# Fitting a minibinder to an anti-sigma factor antagonist

The only phenylalanine in this anti-sigma factor antagonist from Actinomycetota sits in a loop, near helices lined with leucines and arginines. A helical minibinder of 75 residues is modelled against this site. All structures and outcomes come from comparing computer predictions, not from measurements.

Target sequence: MRGNPSPLNIVESRERTRTRVQLQGELDIATVPAVAERLHRLRDRHENVVLDLDELDFIDVRGMRLVLAAADDARRDGWSLAVTRGSRAVRLLLEILGIDDHLPHDGRIP

Starting binder: DIFEEIFRAFDDGDREERIGEEFGELLAELFRSFKRLARRSGGEIDDRTMQRFREVAREKLRDFRRRFEEYRRRQ

Folding the sequences together gives this model.
């Protein structure tokens, strides 16, 4: 039996005004570099990006640092980046740590 | 905020990686505990149980914050 051993899938899709980058699986030290490179390329192309954390199963300290750094970069350089609130577990963790208020959330979807 | 300070200090390449590993272990433990709680509840955790979980988690993080601040003062 052959399975895909990758702990993270990065699913990029085009929306009318934005590029959605959905992360599925685990965002940790092993998978952070691939996500960082993808976001870097989109930034260099001046894409309007939504980083979608709603299908993440896990995020560690390095993953949280990546997301915070991307948000800081967007504020500093005017790059258009929004971050979803995350899966239930991810959202709860970010809320407890008090860092969800520092992320550029995608806003409410009715 | 102190948790933001912890994340920024973690990014500064602190040579005492043990404290950063302890923070990572604490977060992983909280994550696993929440998943176990959600599984036991069939995915529907009532408000009182959720509030109790938040309170315990915040206390553990507060205790870690105190230890982290002590560590930083000794550097």
């Amino acid at each position: 039996m052959r399975g895909n051993p990758s702990p993270l899938n990065i699913v990029e899709s085009r929306e009318r005004t934005r590029t959605r980058v959905q992360l599925q699986g685990e965002l940790d030290i092993a998978t952070v570099p691939a996500v960082a490179e993808r976001l870097h390329r989109l930034r260099d192309r001046h894409e309007n990006v939504v980083l979608d954390l709603d299908e993440l199963d896990f995020i560690d300290v390095r993953g949280m640092r990546l997301v915070l750094a991307a948000a800081d970069d967007a504020r500093r350089d005017g790059w258009s980046l929004a971050v979803t609130r995350g899966s239930r577990a991810v959202r709860l963790l970010l809320e407890i740590l008090g860092i969800d208020d520092h992320l550029p959330h995608d806003g409410r979807i009715p | 905020d102190i948790f933001e300070e912890i994340f920024r200090a973690f990014d500064d390449g602190d040579r005492e990686e043990r404290i950063g590993e302890e923070f990572g272990e604490l977060l992983a433990e909280l994550f696993r505990s929440f998943k176990r709680l959600a599984r036991r509840s069939g995915g529907e955790i009532d408000d009182r149980t959720m509030q109790r979980f938040r309170e315990v988690a915040r206390e553990k993080l507060r205790d870690f914050r105190r230890r982290f601040e002590e560590y930083r003062r000794r550097q």

Each step modifies the best design so far and is compared with it.

## Step 1: F3V

Does F3V damage the interface?

Result: No, predicted binding holds. The binder's first-helix phenylalanine rests against target L97, which the smaller valine only grazes. This pose seems to tolerate the loss, and the starting design stays.

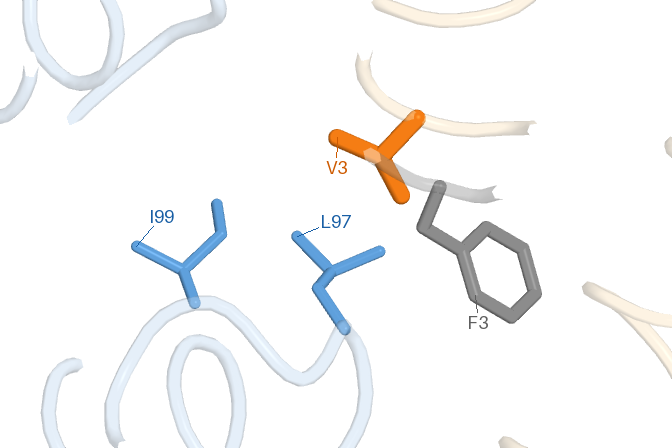
F3V near target L97 and I99, with the old side chain gray, the new one orange and target residues blue. Each close-up shows one of several predicted models, with close polar atoms joined by dashes; the discussion ignores those that don't recur across predictions.

## Step 2: E4Q and I45V

How do E4Q and I45V change engagement with the target?

Result: Modelled engagement is about the same. Glutamine loses the glutamate's hydrogen bond to target H102, suggesting that bond is dispensable. At binder loop position 45, either side chain just brushes target R88. Neither is kept.

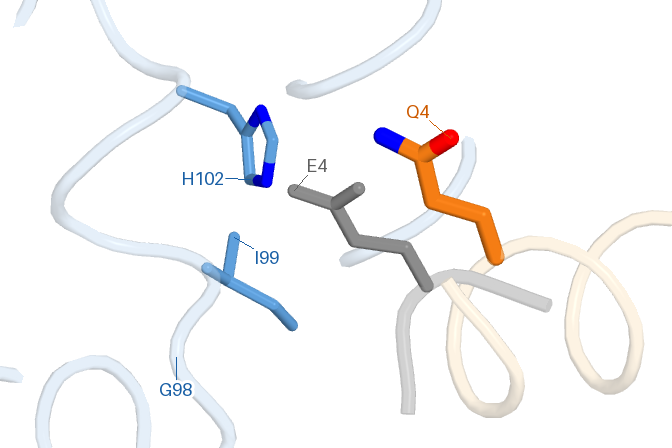
E4Q beside target G98, I99 and H102.

## Step 3: R18Q

Is R18Q positive, negative or null for affinity?

Result: Null, the prediction suggests. Neither side chain at this second-helix position holds a contact with the target, which may explain why removing the charge matters little. R18 stays.

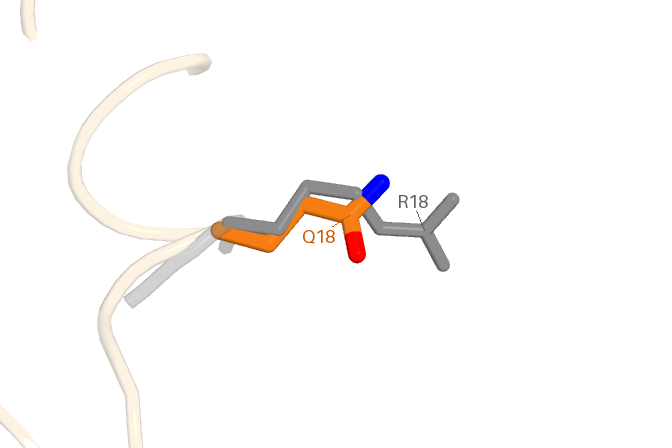
R18Q, with no target residue close enough to draw.

## Step 4: G20E and A38M

Do G20E and A38M harm the interface?

Result: No, binding is predicted to benefit, and both carry forward. The contacts do not explain why. Neither second-helix position engages the target consistently, before or after, while binder F10 leaves target V61 and binder D11 loses its salt bridge to target R65. Replacing flexible glycine may steady the helix, but the substitutions cannot be credited separately.

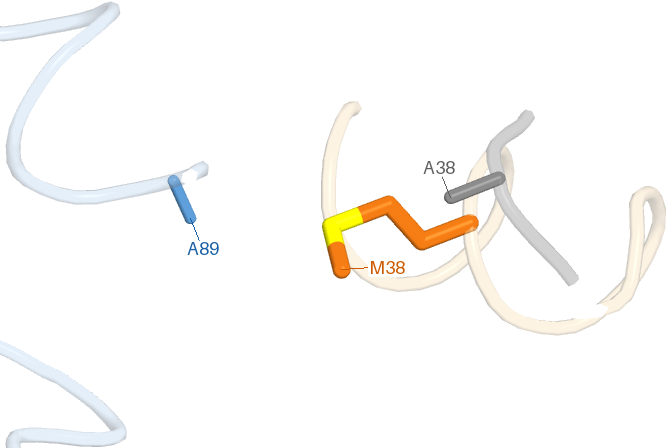
A38M near target A89.

## Step 5: D1A

What does D1A do to engagement?

Result: It leaves predicted engagement unchanged. Aspartate and alanine both skim target H102 from the binder's tip. Salt bridges form elsewhere, from binder D11 and E20 to target R65 and R62 respectively, without an overall gain. D1 stays.

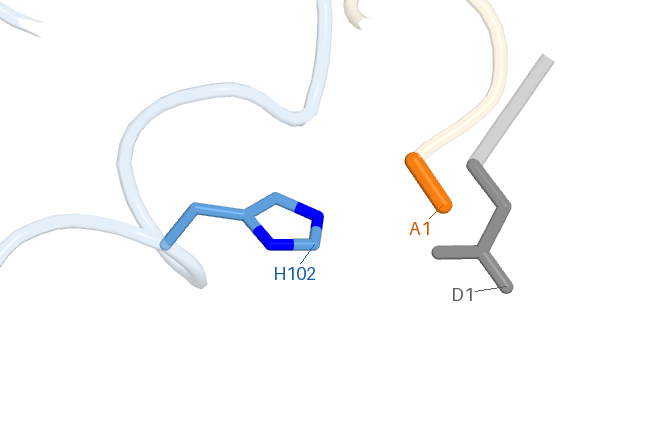
D1A near target H102.

## Step 6: G24N

How does G24N rate for affinity?

Result: Positive in the model, and it is kept. Glycine in the binder's second helix hardly reaches target V61. Asparagine lies against target D60 and V61 and hydrogen-bonds to the V61 backbone. A short polar side chain plausibly suits this spot by filling space and pairing with an exposed backbone group. Binder E20 also gains a salt bridge to target R62, though binder L27 leaves target L97.

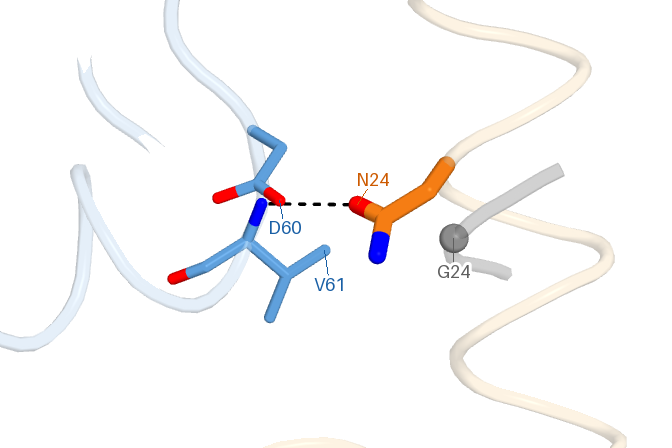
G24N beside target D60 and V61.

## Step 7: F10L and Y71R

Is the interface damaged by F10L and Y71R?

Result: No, computed binding holds. Leucine in the binder's loop has only glancing contact with target V61, where the ring rested. Third-helix position 71 stays out of the interface with either residue. The ring appears unnecessary, but neither change is adopted.

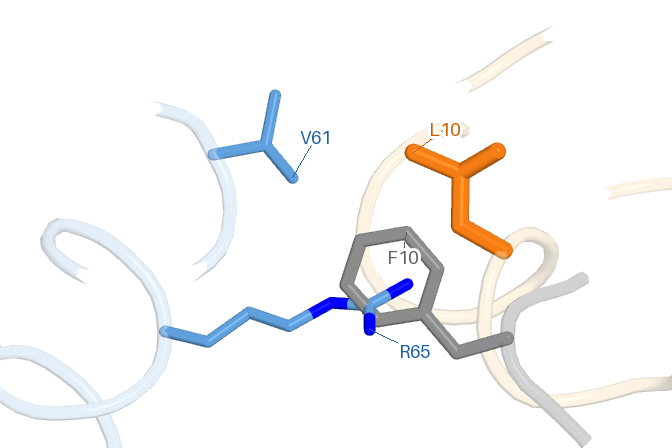
F10L near target V61 and R65.

## Step 8: K35Q and R54H

How does engagement respond to K35Q and R54H?

Result: It is predicted to weaken, so both are dropped. Second-helix K35 hydrogen-bonds to the backbone of target D57, a link glutamine loses. Third-helix R54 lies along target L92 and I96 and forms a salt bridge with target E95, whereas histidine retains only L92. Long, positively charged side chains probably offer reach and charge pairing here, though either loss could be responsible.

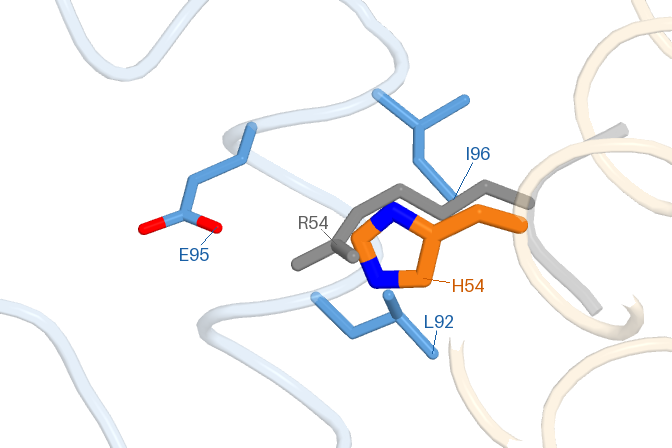
R54H beside target L92, E95 and I96.

## Step 9: F34L and A57W

Are F34L and A57W together positive, negative or null for affinity?

Result: Negative, by prediction, and neither is kept. The binder's second-helix F34 covers target R88, A89 and L92, but leucine gives up R88. In the third helix, tryptophan gets no more grip on target I96 than alanine does. Lost ring surface or unhelpful bulk could each explain the decline.

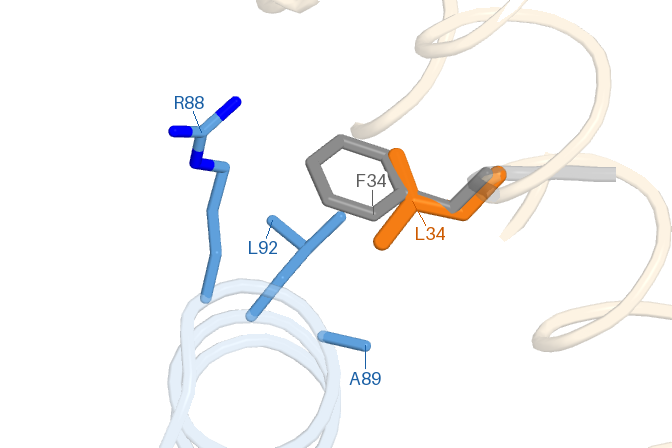
F34L beside target R88, A89 and L92.

## Step 10: L61A

Does L61A hurt the interface?

Result: Yes, predicted binding suffers, so leucine stays. From the binder's third helix it reaches target L97, while alanine falls short. Binder F3, F7 and F23 pick up hydrophobic contacts without making up the difference. This isolated substitution suggests the position needs a sizeable nonpolar side chain.

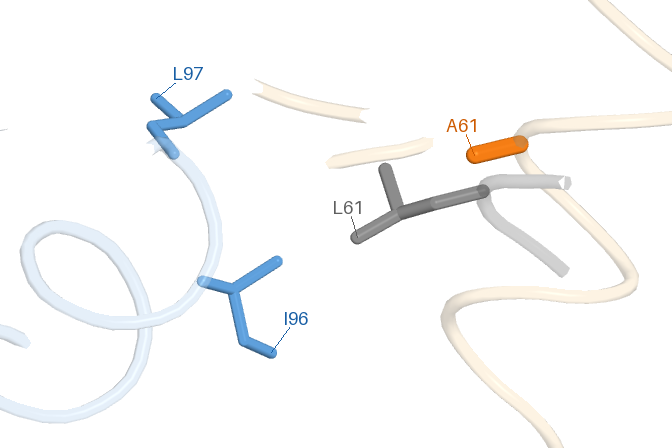
L61A near target I96 and L97.

## Step 11: F7Y and A28L

How do F7Y and A28L alter engagement?

Result: Modelled engagement hardly changes. The binder's loop residue F7 meets target V61, R65 and L68, while the more polar tyrosine keeps only R65. Binder F3 takes up contact with target L68, perhaps compensating. At second-helix position 28, alanine and leucine both touch target F58. The pair is left behind.

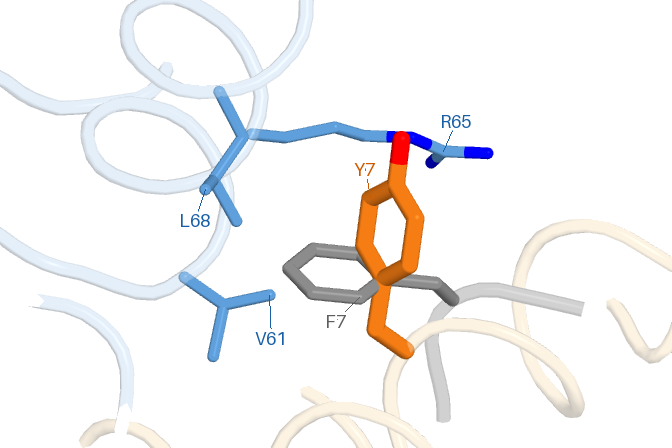
F7Y near target V61, R65 and L68.

## Step 12: E4A and F10D

How do E4A and F10D rate for affinity?

Result: Positive, according to the prediction, and both are kept. Binder position 4 has no lasting target contact either way, and aspartate at position 10 gives up the ring's contact with target V61.

The new contacts arise at the binder's tip. Its D1 hydrogen-bonds to target H102, and its I2 settles against target L97 with a backbone-to-backbone hydrogen bond. Meanwhile, binder F7, A28 and G43 lose their links to target L68, F58 and R88 respectively. The gain may come from reseating the first helix, but neither substitution is tested alone.

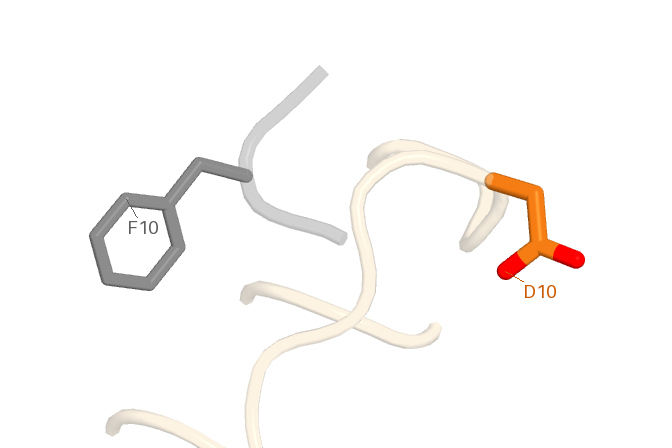
F10D, with the old binder laid onto the new pose and no target residue close enough to draw.

## Step 13: D1E and L61M

Do D1E and L61M damage the interface?

Result: No, binding is expected to hold. Glutamate at the binder's tip loses the hydrogen bond to target H102. Methionine preserves leucine's contacts with target I96 and L97, consistent with a need for nonpolar reach at binder position 61. Neither is adopted.

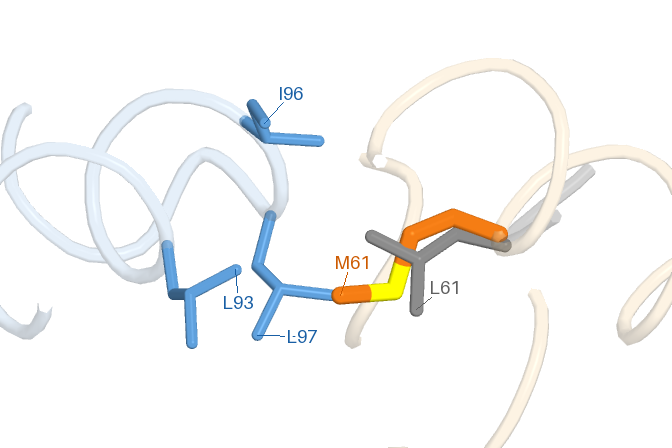
L61M near target L93, I96 and L97.

## Step 14: D1M

How does D1M affect engagement?

Result: Computed engagement stays level. Methionine trades the aspartate's hydrogen bond to target H102 for contact across target L68, G98, I99 and H102. Touching more residues brings no evident advantage at this chain end, and D1 stays.

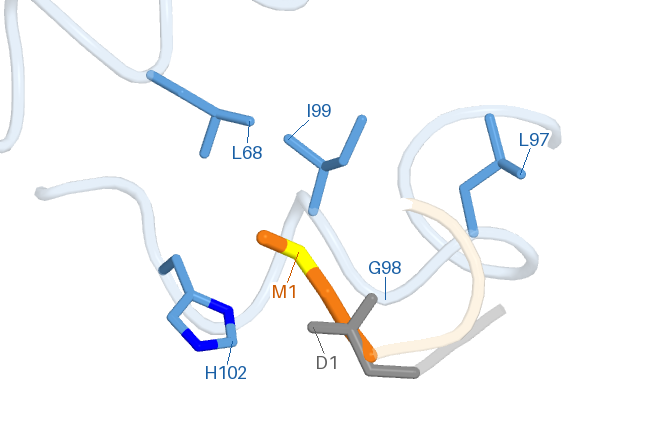
D1M among target L68, L97, G98, I99 and H102.

## Step 15: E20L and I45K

Are E20L and I45K positive, negative or null for affinity?

Result: Strongly negative in the prediction, and both are discarded. Binder E20 lies against target V61 and R62 and pairs with the arginine's charge. Leucine cannot form that salt bridge and only grazes target V61 and R65. The first helix also shifts, with binder I2 losing target L97 and binder F3 losing target V61.

Losing the glutamate is a plausible cause. However, lysine at binder position 45 brings positive charge near target R88 and may contribute, although its contact is as faint as isoleucine's.

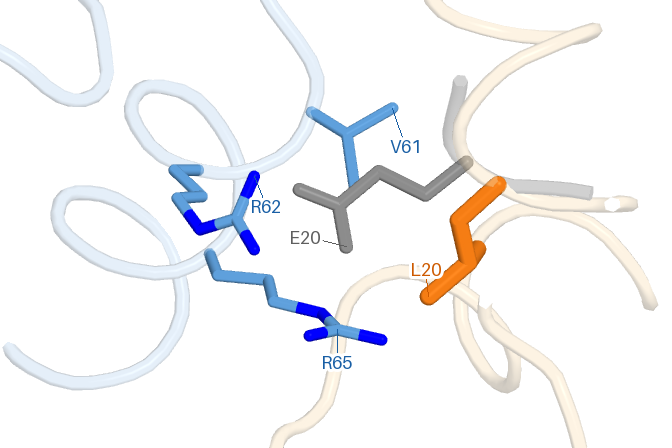
E20L near target V61, R62 and R65.

## Step 16: D1P and E16D

Do D1P and E16D impair the interface?

Result: No, predicted binding holds. Proline loses the aspartate's contacts with target G98 and H102. In the binder's second helix, the shorter aspartate loses E16's salt bridge to target R65. These links appear expendable, but neither change is kept.

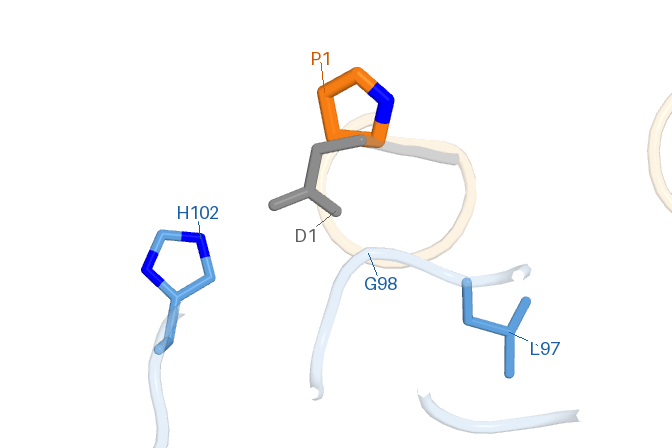
D1P near target L97, G98 and H102.

## What does this target want from a binder?

The best design overall comes from step 12 and carries E4A, F10D, G20E, G24N and A38M. It is predicted to bind far better than the start, with a confidently modelled interface.

Final binder: DIFAEIFRADDDGDREERIEEEFNELLAELFRSFKRLMRRSGGEIDDRTMQRFREVAREKLRDFRRRFEEYRRRQ

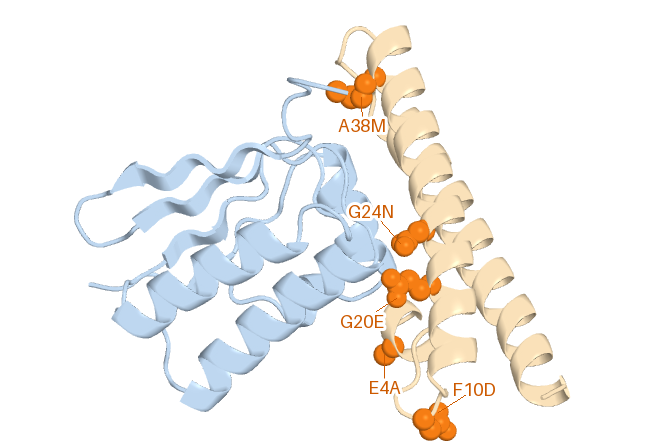
The final complex, with the target pale blue, the binder pale orange and side chains that differ from the start as orange spheres.

The predictions favor broad hydrophobic coverage. Binder F31, never varied here, spans target D57, F58, I59, A89, V90 and L93, while binder F34 covers target R88, A89 and L92. Binder position 61 suits leucine or methionine against target I96 and L97. In the final pose, binder I2 and F3 hydrogen-bond through their backbones to target L97, and F3 also reaches target V61, M64, L68 and I99. Its earlier tolerance of valine may therefore no longer apply.

Around that surface, the models favor well-placed polar groups. The clearest case is binder N24 at the backbone of target V61. Binder E20 opposite target R62 and binder R54 opposite target E95 supply complementary charges, though their support comes from paired substitutions. Binder position 1 accepts varied side chains, and position 10 needs no ring.

The predictions argue against alanine at binder position 61, the pairs K35Q with R54H and F34L with A57W, and above all E20L with I45K.